# Mutating an antibody Fv against a PH domain-containing protein

The target, from a protein of the Terrabacteria group: MKNVTKDERENWIINIENTASTISSQLGSAVVDGVFQRYGAHSVENLNPSDLPDVFSELYAIEADLR

The starting antibody, heavy and light variable domains: VH: QVQLVQSGAEVKETGESLNISCKVSGNDSTYYSVSWVRQMPGNGLEWMGRISLDLLKANYRPSFQGHVTISADKSTSTAYLQWRSLKASDTAMYYCARRLYYSGSSSYENEEQGIWGQGTMVTVSS VL: EIVMTQSPLTLPVTPGAPASISCRSSQSLLVFPGISFLDWYLQKPGQSPQLLIYLASNRASGVPDRFSGSGSGTDFTLKISRVEAEDVGVYYCMQSVNRIDFGQGTRLEIK

Structure prediction before any mutation:
């Protein structure tokens, strides 16, 4: 998971953005910002590519918990 | 160091009401939910439902819908499990658990997944 | 609901021997390539459950490296390379893709 291709990176970013948008609409942006900040980032573009799977998994879990 | 502390053991009779509590302390998460899990004597773990402490909205396993009420007080960070009228079949250990969902393992993650309370034994006699 | 089926339900093990517990789900737990939402818990006698493994293969903080998890999708395995007396208890797999479902539990015993 640490060596991410350009296409894989773009796919992670799309899925992170979609999941983050859903969370922000229900809980506010602070929850999503908090997740990014724990990975040293202010936005999805600031995330290290090696962290993308973990960030997605955390956001997905929060969204799933709301369902 | 998040801790979940549950209210003490209960000995009740059928038909009585009951409210047991789960206080979350030491939480610094911007979001969390609390689940309730039943363990009947000699049996496995059974998820009953959960409540988001932000939305104060409960989600139930269908078999528990209408039989218990899950609620919370955000100002005291306390979740509740309530019965209006207890049955003998409600005799069980009841656990609360915070974040029964994935919590990342990155170098920045400081929240632990799967933190459980100590349990509340509820005994209902006929 | 997702049915979680563990085998065996009781596992007697000689001290120092390896142990293996299987968990199968009625639906895929694969959320994204390489990410299955399957966790393992241990409930020691008289204690609350404690997290051992998350996302199929990641050890929780403080869990000894003799515990390992593997599998993806619908078929998962927890292994203990050398069972110790402190490992006695009931092991549960748990899915978190759609609500929460636990397996029936596997009771590990020292014989």
């Amino acid at each position: 998971m640490k060596n991410v291709t350009k296409d894989e990176r773009e796919n992670w970013i799309i899925n992170i953005e979609n999941t983050a948008s859903t969370i922000s609409s229900q809980l506010g942006s602070a929850v999503v910002d908090g997740v990014f900040q724990r990975y040293g980032a202010h936005s999805v573009e600031n995330l290290n590519p090696s962290d993308l799977p973990d960030v997605f998994s955390e956001l997905y879990a929060i969204e799933a918990d709301l369902r | 160091q998040v801790q979940l502390v549950q209210s003490g053991a209960e000995v009740k009779e059928t038909g009585e009401s009951l409210n047991i509590s789960c206080k979350v302390s030491g939480n610094d998460s911007t979001y969390y939910s609390v689940s309730w899990v039943r363990q009947m004597p000699g049996n496995g773990l059974e998820w009953m439902g959960r409540i988001s402490l932000d939305l104060l909205k409960a989600n139930y396993r269908p078999s528990f819908q209408g039989h218990v009420t899950i609620s919370a007080d955000k100002s005291t960070s306390t979740a509740y499990l309530q019965w209006r009228s207890l049955k003998a079949s409600d005799t069980a250990m009841y656990y609360c658990a915070r974040r029964l969902y994935y919590s990342g393992s990155s170098s920045y993650e400081n929240e632990e997944q799967g933190i459980w309370g100590q349990g509340t034994m509820v005994t209902v006699s006929s | 609901e997702i049915v979680m089926t563990q085998s065996p339900l009781t596992l007697p093990v000689t001290p120092g021997a390896p142990a293996s517990i299987s968990c199968r789900s009625s639906q895929s737990l694969l959320v994204f390539p390489g990410i299955s939402f399957l966790d393992w818990y241990l409930q020691k006698p008289g204690q609350s459950p404690q997290l051992l493994i998350y996302l199929a293969s990641n050890r929780a903080s403080g869990v000894p490296d003799r515990f390992s998890g593997s599998g993806s999708g619908t078929d998962f395995t927890l292994k203990i390379s050398r069972v110790e007396a402190e490992d006695v208890g009931v092991y549960y797999c748990m899915q978190s893709v759609n609500r929460i479902d636990f397996g029936q539990g596997t009771r590990l015993e020292i014989k």

The site is mostly helical. The heavy chain begins against target Leu27, Arg38, Tyr39 and Asp65, the light chain against target Trp12, Phe56, Tyr60 and Arg67. Numbering is sequential along each chain. All structures and outcomes here are computed, and none comes from an assay.

## Heavy tyrosine 101 to phenylalanine, light leucine 55 to asparagine, light valine 97 to tryptophan

After these mutations, how well does the antibody bind?

Prediction: Probably far less well, with no reliable pose. Heavy Tyr101, which lay against target Ala61 and Asp65, loses its hydroxyl. Tryptophan may crowd the backbone hydrogen bond from light Val97 to target Arg67. Light Leu55 only grazed target Ser57.

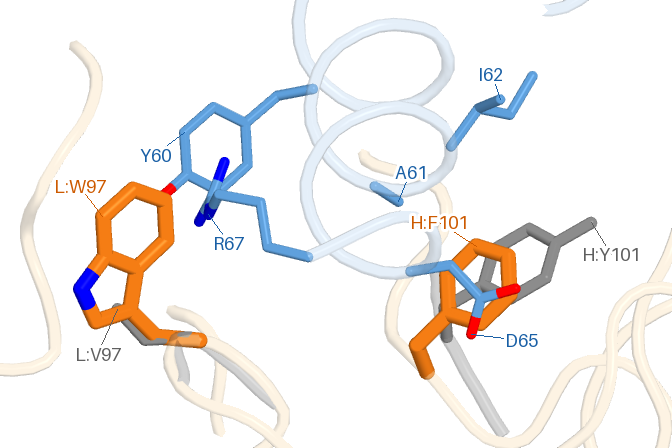
Heavy Phe101 and light Trp97 on the earlier pose near target Ala61, Asp65 and Arg67, with old side chains gray, new ones orange and the target blue. The close-ups each come from a single predicted structure, whose polar contacts are dashed; only those that persist from model to model count as bonds in the text.

## Heavy tyrosine 31 to glycine, light valine 31 to threonine, light phenylalanine 32 to asparagine

Would these mutations improve the binder?

Prediction: Probably not; it looks far worse and docks unconvincingly. Heavy Tyr31 covered target Leu27, Val31, Ile62 and Leu66 and hydrogen-bonded to Asp65, which a glycine's lone hydrogen cannot replace. Both light mutations put polar groups where nonpolar ones met target Phe56.

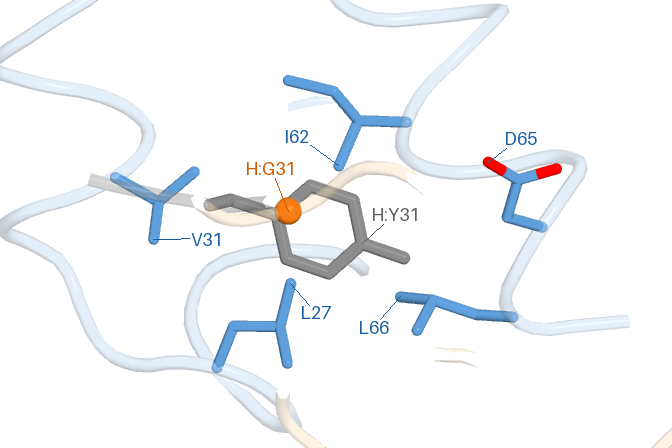
Heavy tyrosine 31 to glycine, beside target Leu27, Ile62 and Asp65.

## Heavy arginine 50 to glycine, heavy tyrosine 101 to arginine, light glycine 34 to isoleucine

Is this mutant predicted to be the better binder?

Prediction: No, far worse, without a dependable pose. Removing heavy Arg50 removes a salt bridge to target Asp65 and hydrogen bonds to the Ala64 and Asp65 backbone. An arginine replacing the ring at heavy 101 apparently cannot compensate. Light Gly34 had no lasting contact.

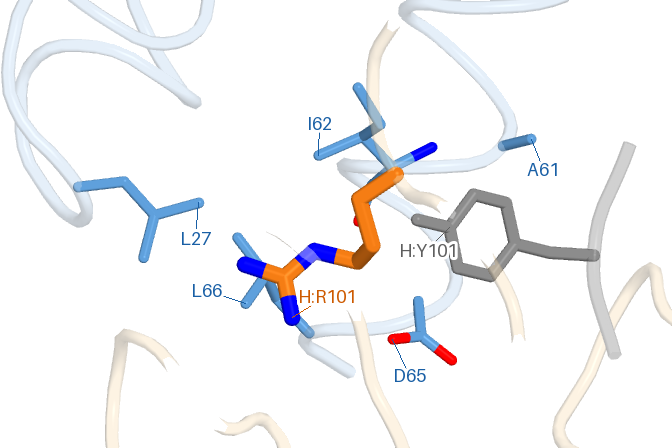
Heavy Arg101 on the earlier pose, near target Ala61 and Asp65.

## Heavy serine 52 to aspartate

Does this mutation help or hurt?

Prediction: It hurts badly, leaving the pose uncertain. Heavy Ser52 had no steady hold on the target, so lost contacts cannot explain why this added charge is costly here.

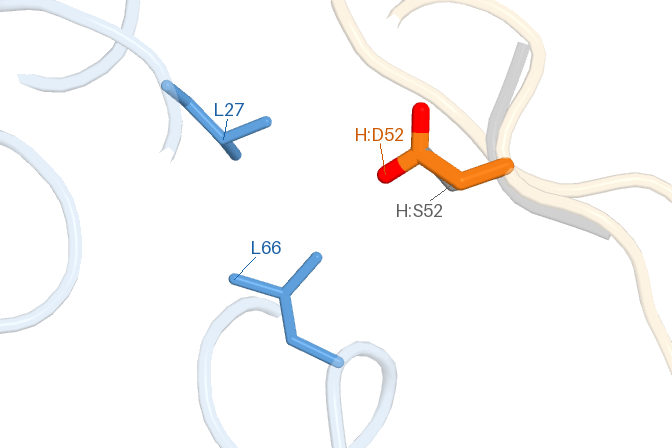
Heavy Asp52 on the earlier pose, near target Leu27 and Leu66.

## Light glycine 34 to phenylalanine, light phenylalanine 37 to arginine, light valine 97 to glycine

Are these mutations tolerated without loss of predicted affinity?

Prediction: No, much is lost, and no clear pose emerges. Light Phe37 rested on target Ser57, Tyr60 and Ala61, an uncharged patch that probably suits a ring better than arginine. Exchanging glycines may also disturb both light loops.

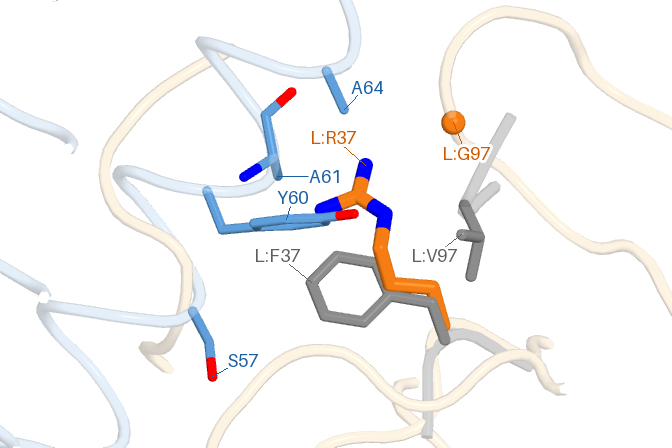
Light Arg37 and Gly97 on the earlier pose, near target Tyr60 and Ala61.

## Light asparagine 98 to serine

After this mutation, how well does the antibody bind?

Prediction: Probably better, and this becomes the running best. Neither side chain steadily touches the target, and light Val31 loses its packing on target Phe56, so the contacts leave the gain unexplained.

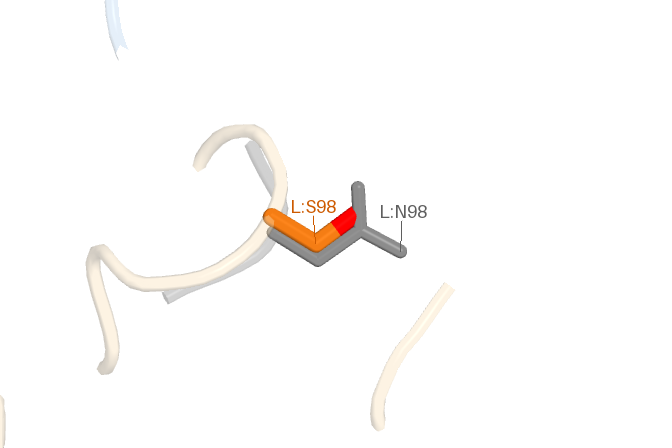
Light asparagine 98 to serine, with no target residue close enough to draw.

## Heavy tyrosine 31 to threonine, heavy aspartate 54 to leucine, light phenylalanine 32 to leucine

Would these mutations improve on the running best?

Prediction: Probably not; it looks far worse, with no trustworthy pose. Two rings disappear: heavy Tyr31 from target Leu27 and Ile62, and light Phe32 from target Trp12, Asn15 and Phe56. Smaller replacements may underfill both patches. Heavy Asp54 also lay against target Leu27.

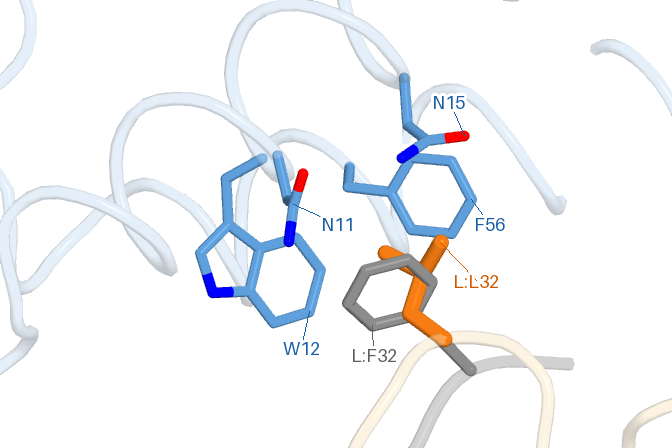
Light phenylalanine 32 to leucine, beside target Trp12, Asn15 and Phe56.

## Heavy tyrosine 108 to valine, light proline 33 to serine, light leucine 55 to methionine

Is this mutant predicted to bind better?

Prediction: No, far worse, and its placement is uncertain. Only heavy Tyr108 had a steady contact, with target Arg38, which valine may be too short to reach. Losing light Pro33 could also loosen its loop.

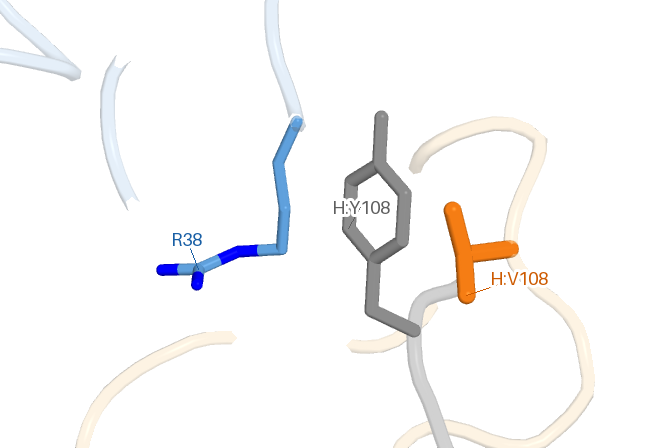
Heavy Val108 on the earlier pose, near target Arg38.

## Heavy tyrosine 108 to leucine, light phenylalanine 32 to histidine, light isoleucine 35 to threonine

Do these mutations help or hurt?

Prediction: They hurt greatly, and no convincing pose forms. Light Phe32 and Ile35 both leaned on target Trp12, whose broad ring probably prefers them to polar replacements. Heavy 108 also gives up the ring that met target Arg38.

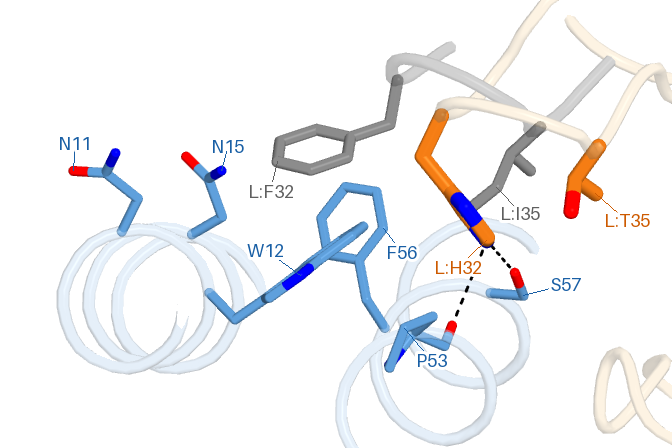
Light His32 and Thr35, beside target Trp12 and Phe56.

## Heavy leucine 100 to valine, heavy serine 103 to glycine, light phenylalanine 32 to methionine

Is this combination tolerated without loss of predicted affinity?

Prediction: Yes, and it even improves, so all three mutations carry forward. Flexible light Met32 keeps target Trp12, Asn15 and Phe56 and adds Asn11, while light Val31 regains target Phe56. Heavy Val100 makes no steady contact, and heavy Gly103 only brushes target Tyr39 and Asp54.

The gain comes despite heavy Tyr101 losing its packing and heavy Tyr31 its hydrogen bond. No single mutation can take the credit.

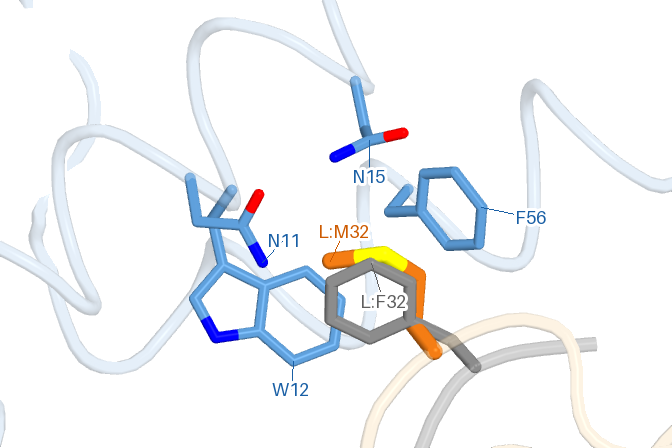
Light phenylalanine 32 to methionine, among target Asn11, Trp12, Asn15 and Phe56.

## Heavy arginine 50 to asparagine, heavy tyrosine 108 to histidine, light methionine 32 to aspartate

After these mutations, how well does the antibody bind?

Prediction: Probably far less well, in a shifted pose. Neutral heavy Asn50 hydrogen-bonds to target Asp65 but cannot form the salt bridge. Charged light Asp32 leaves target Trp12 and merely skims Asn15 and Phe56. Heavy 108 now lacks steady contact with either side chain.

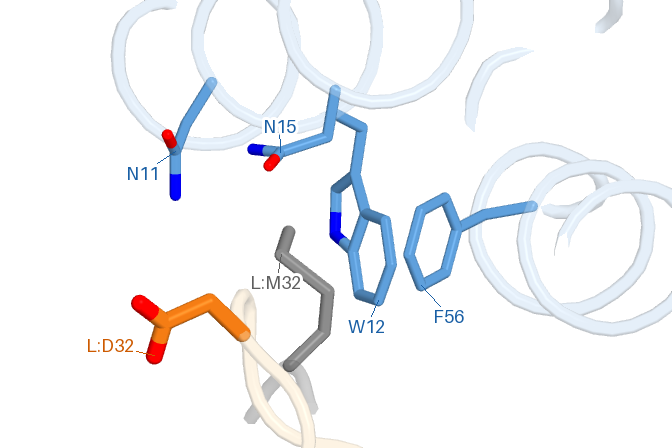
Light methionine 32 to aspartate, beside target Trp12 and Phe56.

## Heavy serine 105 to tryptophan, heavy tyrosine 108 to glutamate, light methionine 32 to phenylalanine

Would these mutations make a better binder?

Prediction: Probably not; it looks far worse. Light Phe32 reaches the same target residues as methionine, although light Val31 loses target Phe56. Heavy 105 moves from target Tyr39 to Arg38, and heavy Glu108 finds no steady partner. Added bulk or charge in that heavy loop may be responsible.

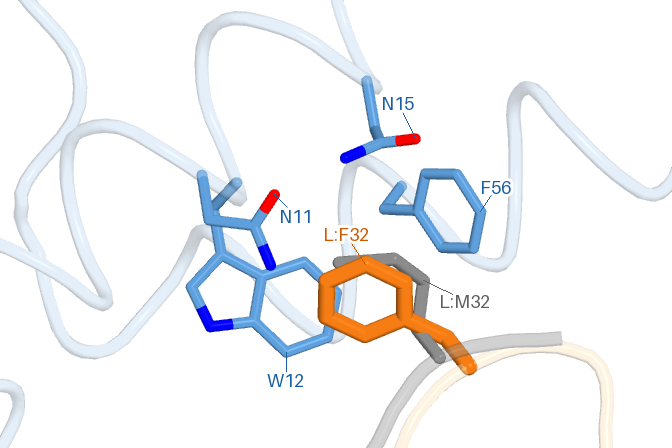
Light methionine 32 to phenylalanine, beside target Trp12 and Phe56.

## Heavy threonine 30 to proline

Is this mutant predicted to be the better binder?

Prediction: No, far worse, with no settled pose. Heavy Thr30 only grazed target Arg38, so contacts explain little. Proline restricts the backbone, which may be awkward in this version of the loop.

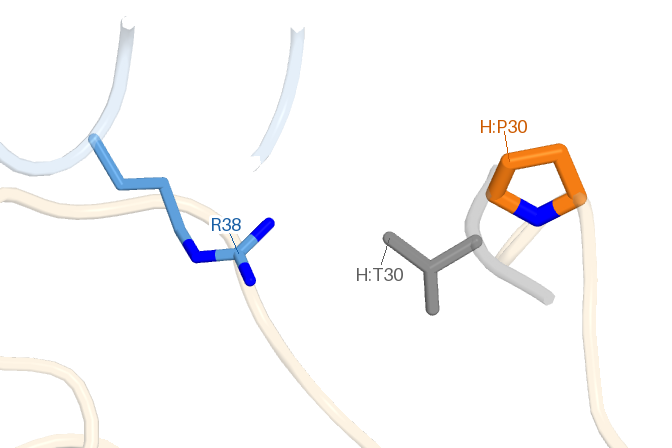
Heavy Pro30 on the earlier pose, near target Arg38.

## Heavy serine 29 to leucine, heavy threonine 30 to proline, heavy serine 106 to arginine

Do these mutations help or hurt?

Prediction: They help, and all three join the running best. Heavy Ser106 had no steady contact by this stage. The long, positive arginine forms a salt bridge with target Asp51, lies against Tyr39 and hydrogen-bonds to its backbone. Heavy Gly103 also gains a backbone hydrogen bond to target Tyr39.

Heavy Leu29 and Pro30 make no steady contact. The arginine is a plausible but untested source of the gain, and the proline that hurt alone is accommodated in this company.

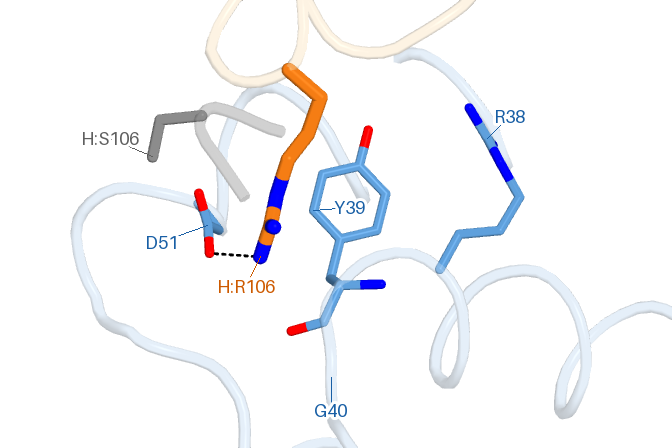
Heavy serine 106 to arginine, beside target Tyr39 and Asp51.

## Heavy arginine 99 to glutamate, heavy tyrosine 102 to arginine, light methionine 32 to leucine

Are these mutations tolerated without loss of predicted affinity?

Prediction: No, it falls sharply, and the pose is unreliable. Heavy Arg99 had come to form a salt bridge with target Asp65, which glutamate would probably repel. Branched leucine may fit around target Trp12 less well than methionine. Heavy Tyr102 only brushed target Glu58.

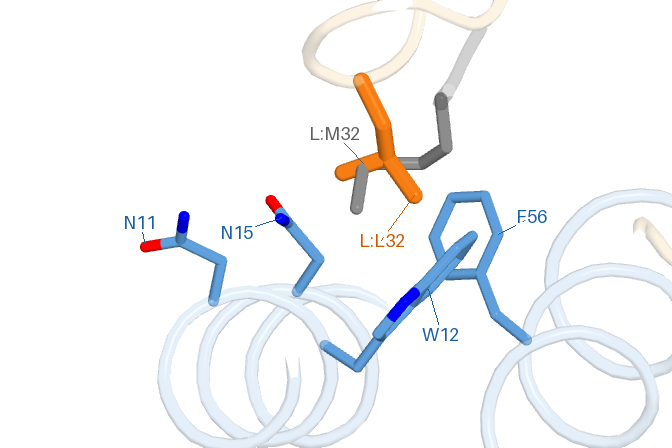
Light methionine 32 to leucine, beside target Trp12 and Phe56.

## Heavy serine 52 to aspartate, on the current design

After this mutation, how well does the antibody bind?

Prediction: Probably about as well, and the running best stays. Neither side chain holds the target. Heavy Asn59 gains a hydrogen bond to the target Arg67 backbone, while heavy Arg106 loses its own to target Tyr39. This mutation badly hurt the starting design, so its cost seems to depend on context.

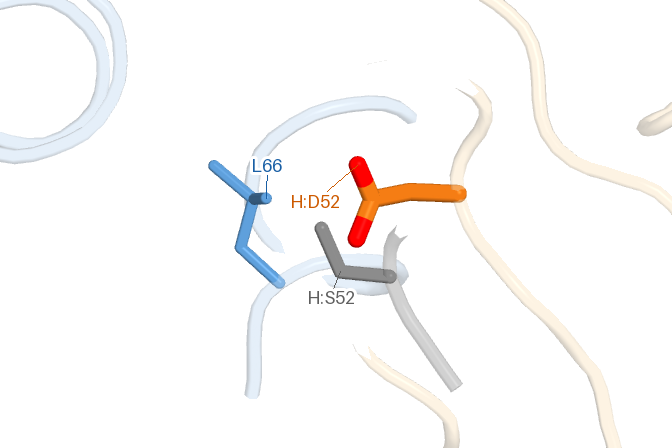
Heavy serine 52 to aspartate, near target Leu66.

## Heavy proline 30 to threonine, heavy tyrosine 32 to leucine, heavy serine 52 to threonine

Would these mutations improve the binder?

Prediction: Probably not; it looks unchanged and is not kept. Heavy Thr30 and Thr52 make glancing contacts, and heavy 32 loses one with target Asp65. Heavy Gly103 and Arg106 both lose their hydrogen bonds to target Tyr39, suggesting those bonds are not essential.

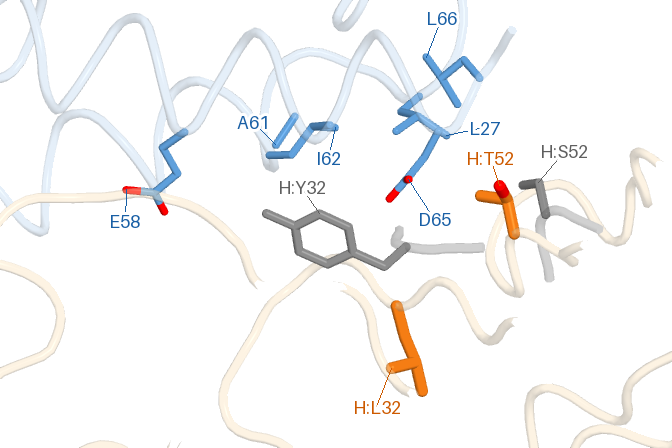
Heavy Thr52 and Leu32, near target Leu27, Asp65 and Leu66.

## Light methionine 32 to valine

Is this mutant predicted to bind better?

Prediction: No, worse, so methionine stays. Valine still meets target Trp12 and Phe56 but loses Asn11 and Asn15, and light Phe37 slips off target Ser57. Since valine is also nonpolar, this lone mutation suggests that reach matters.

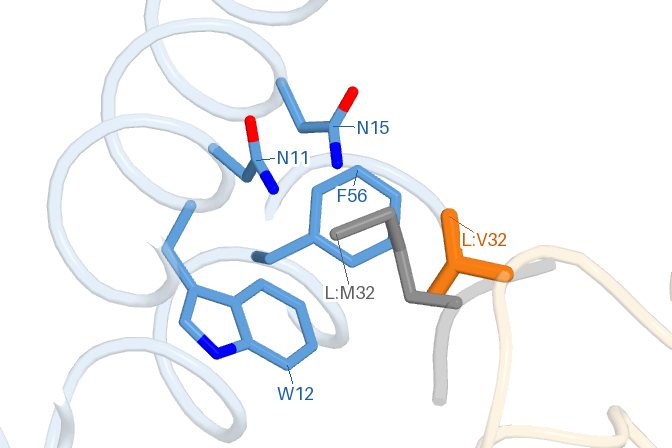
Light methionine 32 to valine, among target Asn11, Trp12, Asn15 and Phe56.

## What this target wants

The best design overall carries heavy Leu29, Pro30, Val100, Gly103 and Arg106 with light Met32 and Ser98. It is predicted to bind far better than the start, through a confidently modelled interface.

Its sequence: VH: QVQLVQSGAEVKETGESLNISCKVSGNDLPYYSVSWVRQMPGNGLEWMGRISLDLLKANYRPSFQGHVTISADKSTSTAYLQWRSLKASDTAMYYCARRVYYGGSRSYENEEQGIWGQGTMVTVSS VL: EIVMTQSPLTLPVTPGAPASISCRSSQSLLVMPGISFLDWYLQKPGQSPQLLIYLASNRASGVPDRFSGSGSGTDFTLKISRVEAEDVGVYYCMQSVSRIDFGQGTRLEIK

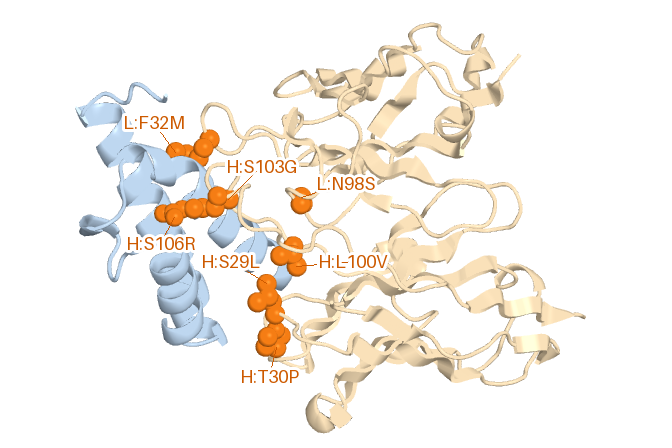
The final complex, target pale blue and binder pale orange, with changed side chains as orange spheres.

The predictions favor positive charge facing the target's aspartates: heavy Arg50 and Arg99 at Asp65, and heavy Arg106 at Asp51. They favor aromatic rings along the helical surface, with heavy Tyr31 on target Leu27 and Ile62, heavy Tyr101 on target Ala61, and light Phe37 on target Ser57, Tyr60 and Ala61.

Around target Trp12 and Phe56, they favor nonpolar light Val31 and Ile35 and a long, nonpolar side chain such as methionine at light 32. Light Val97 supplies a backbone hydrogen bond to target Arg67.

They argue against shortening light 32, making that patch polar, stripping the rings, or removing the arginines at target Asp65, though most of this evidence comes from combined mutations. Heavy 30 and 52 give different predictions in different backgrounds, so mutations there need judging afresh each time.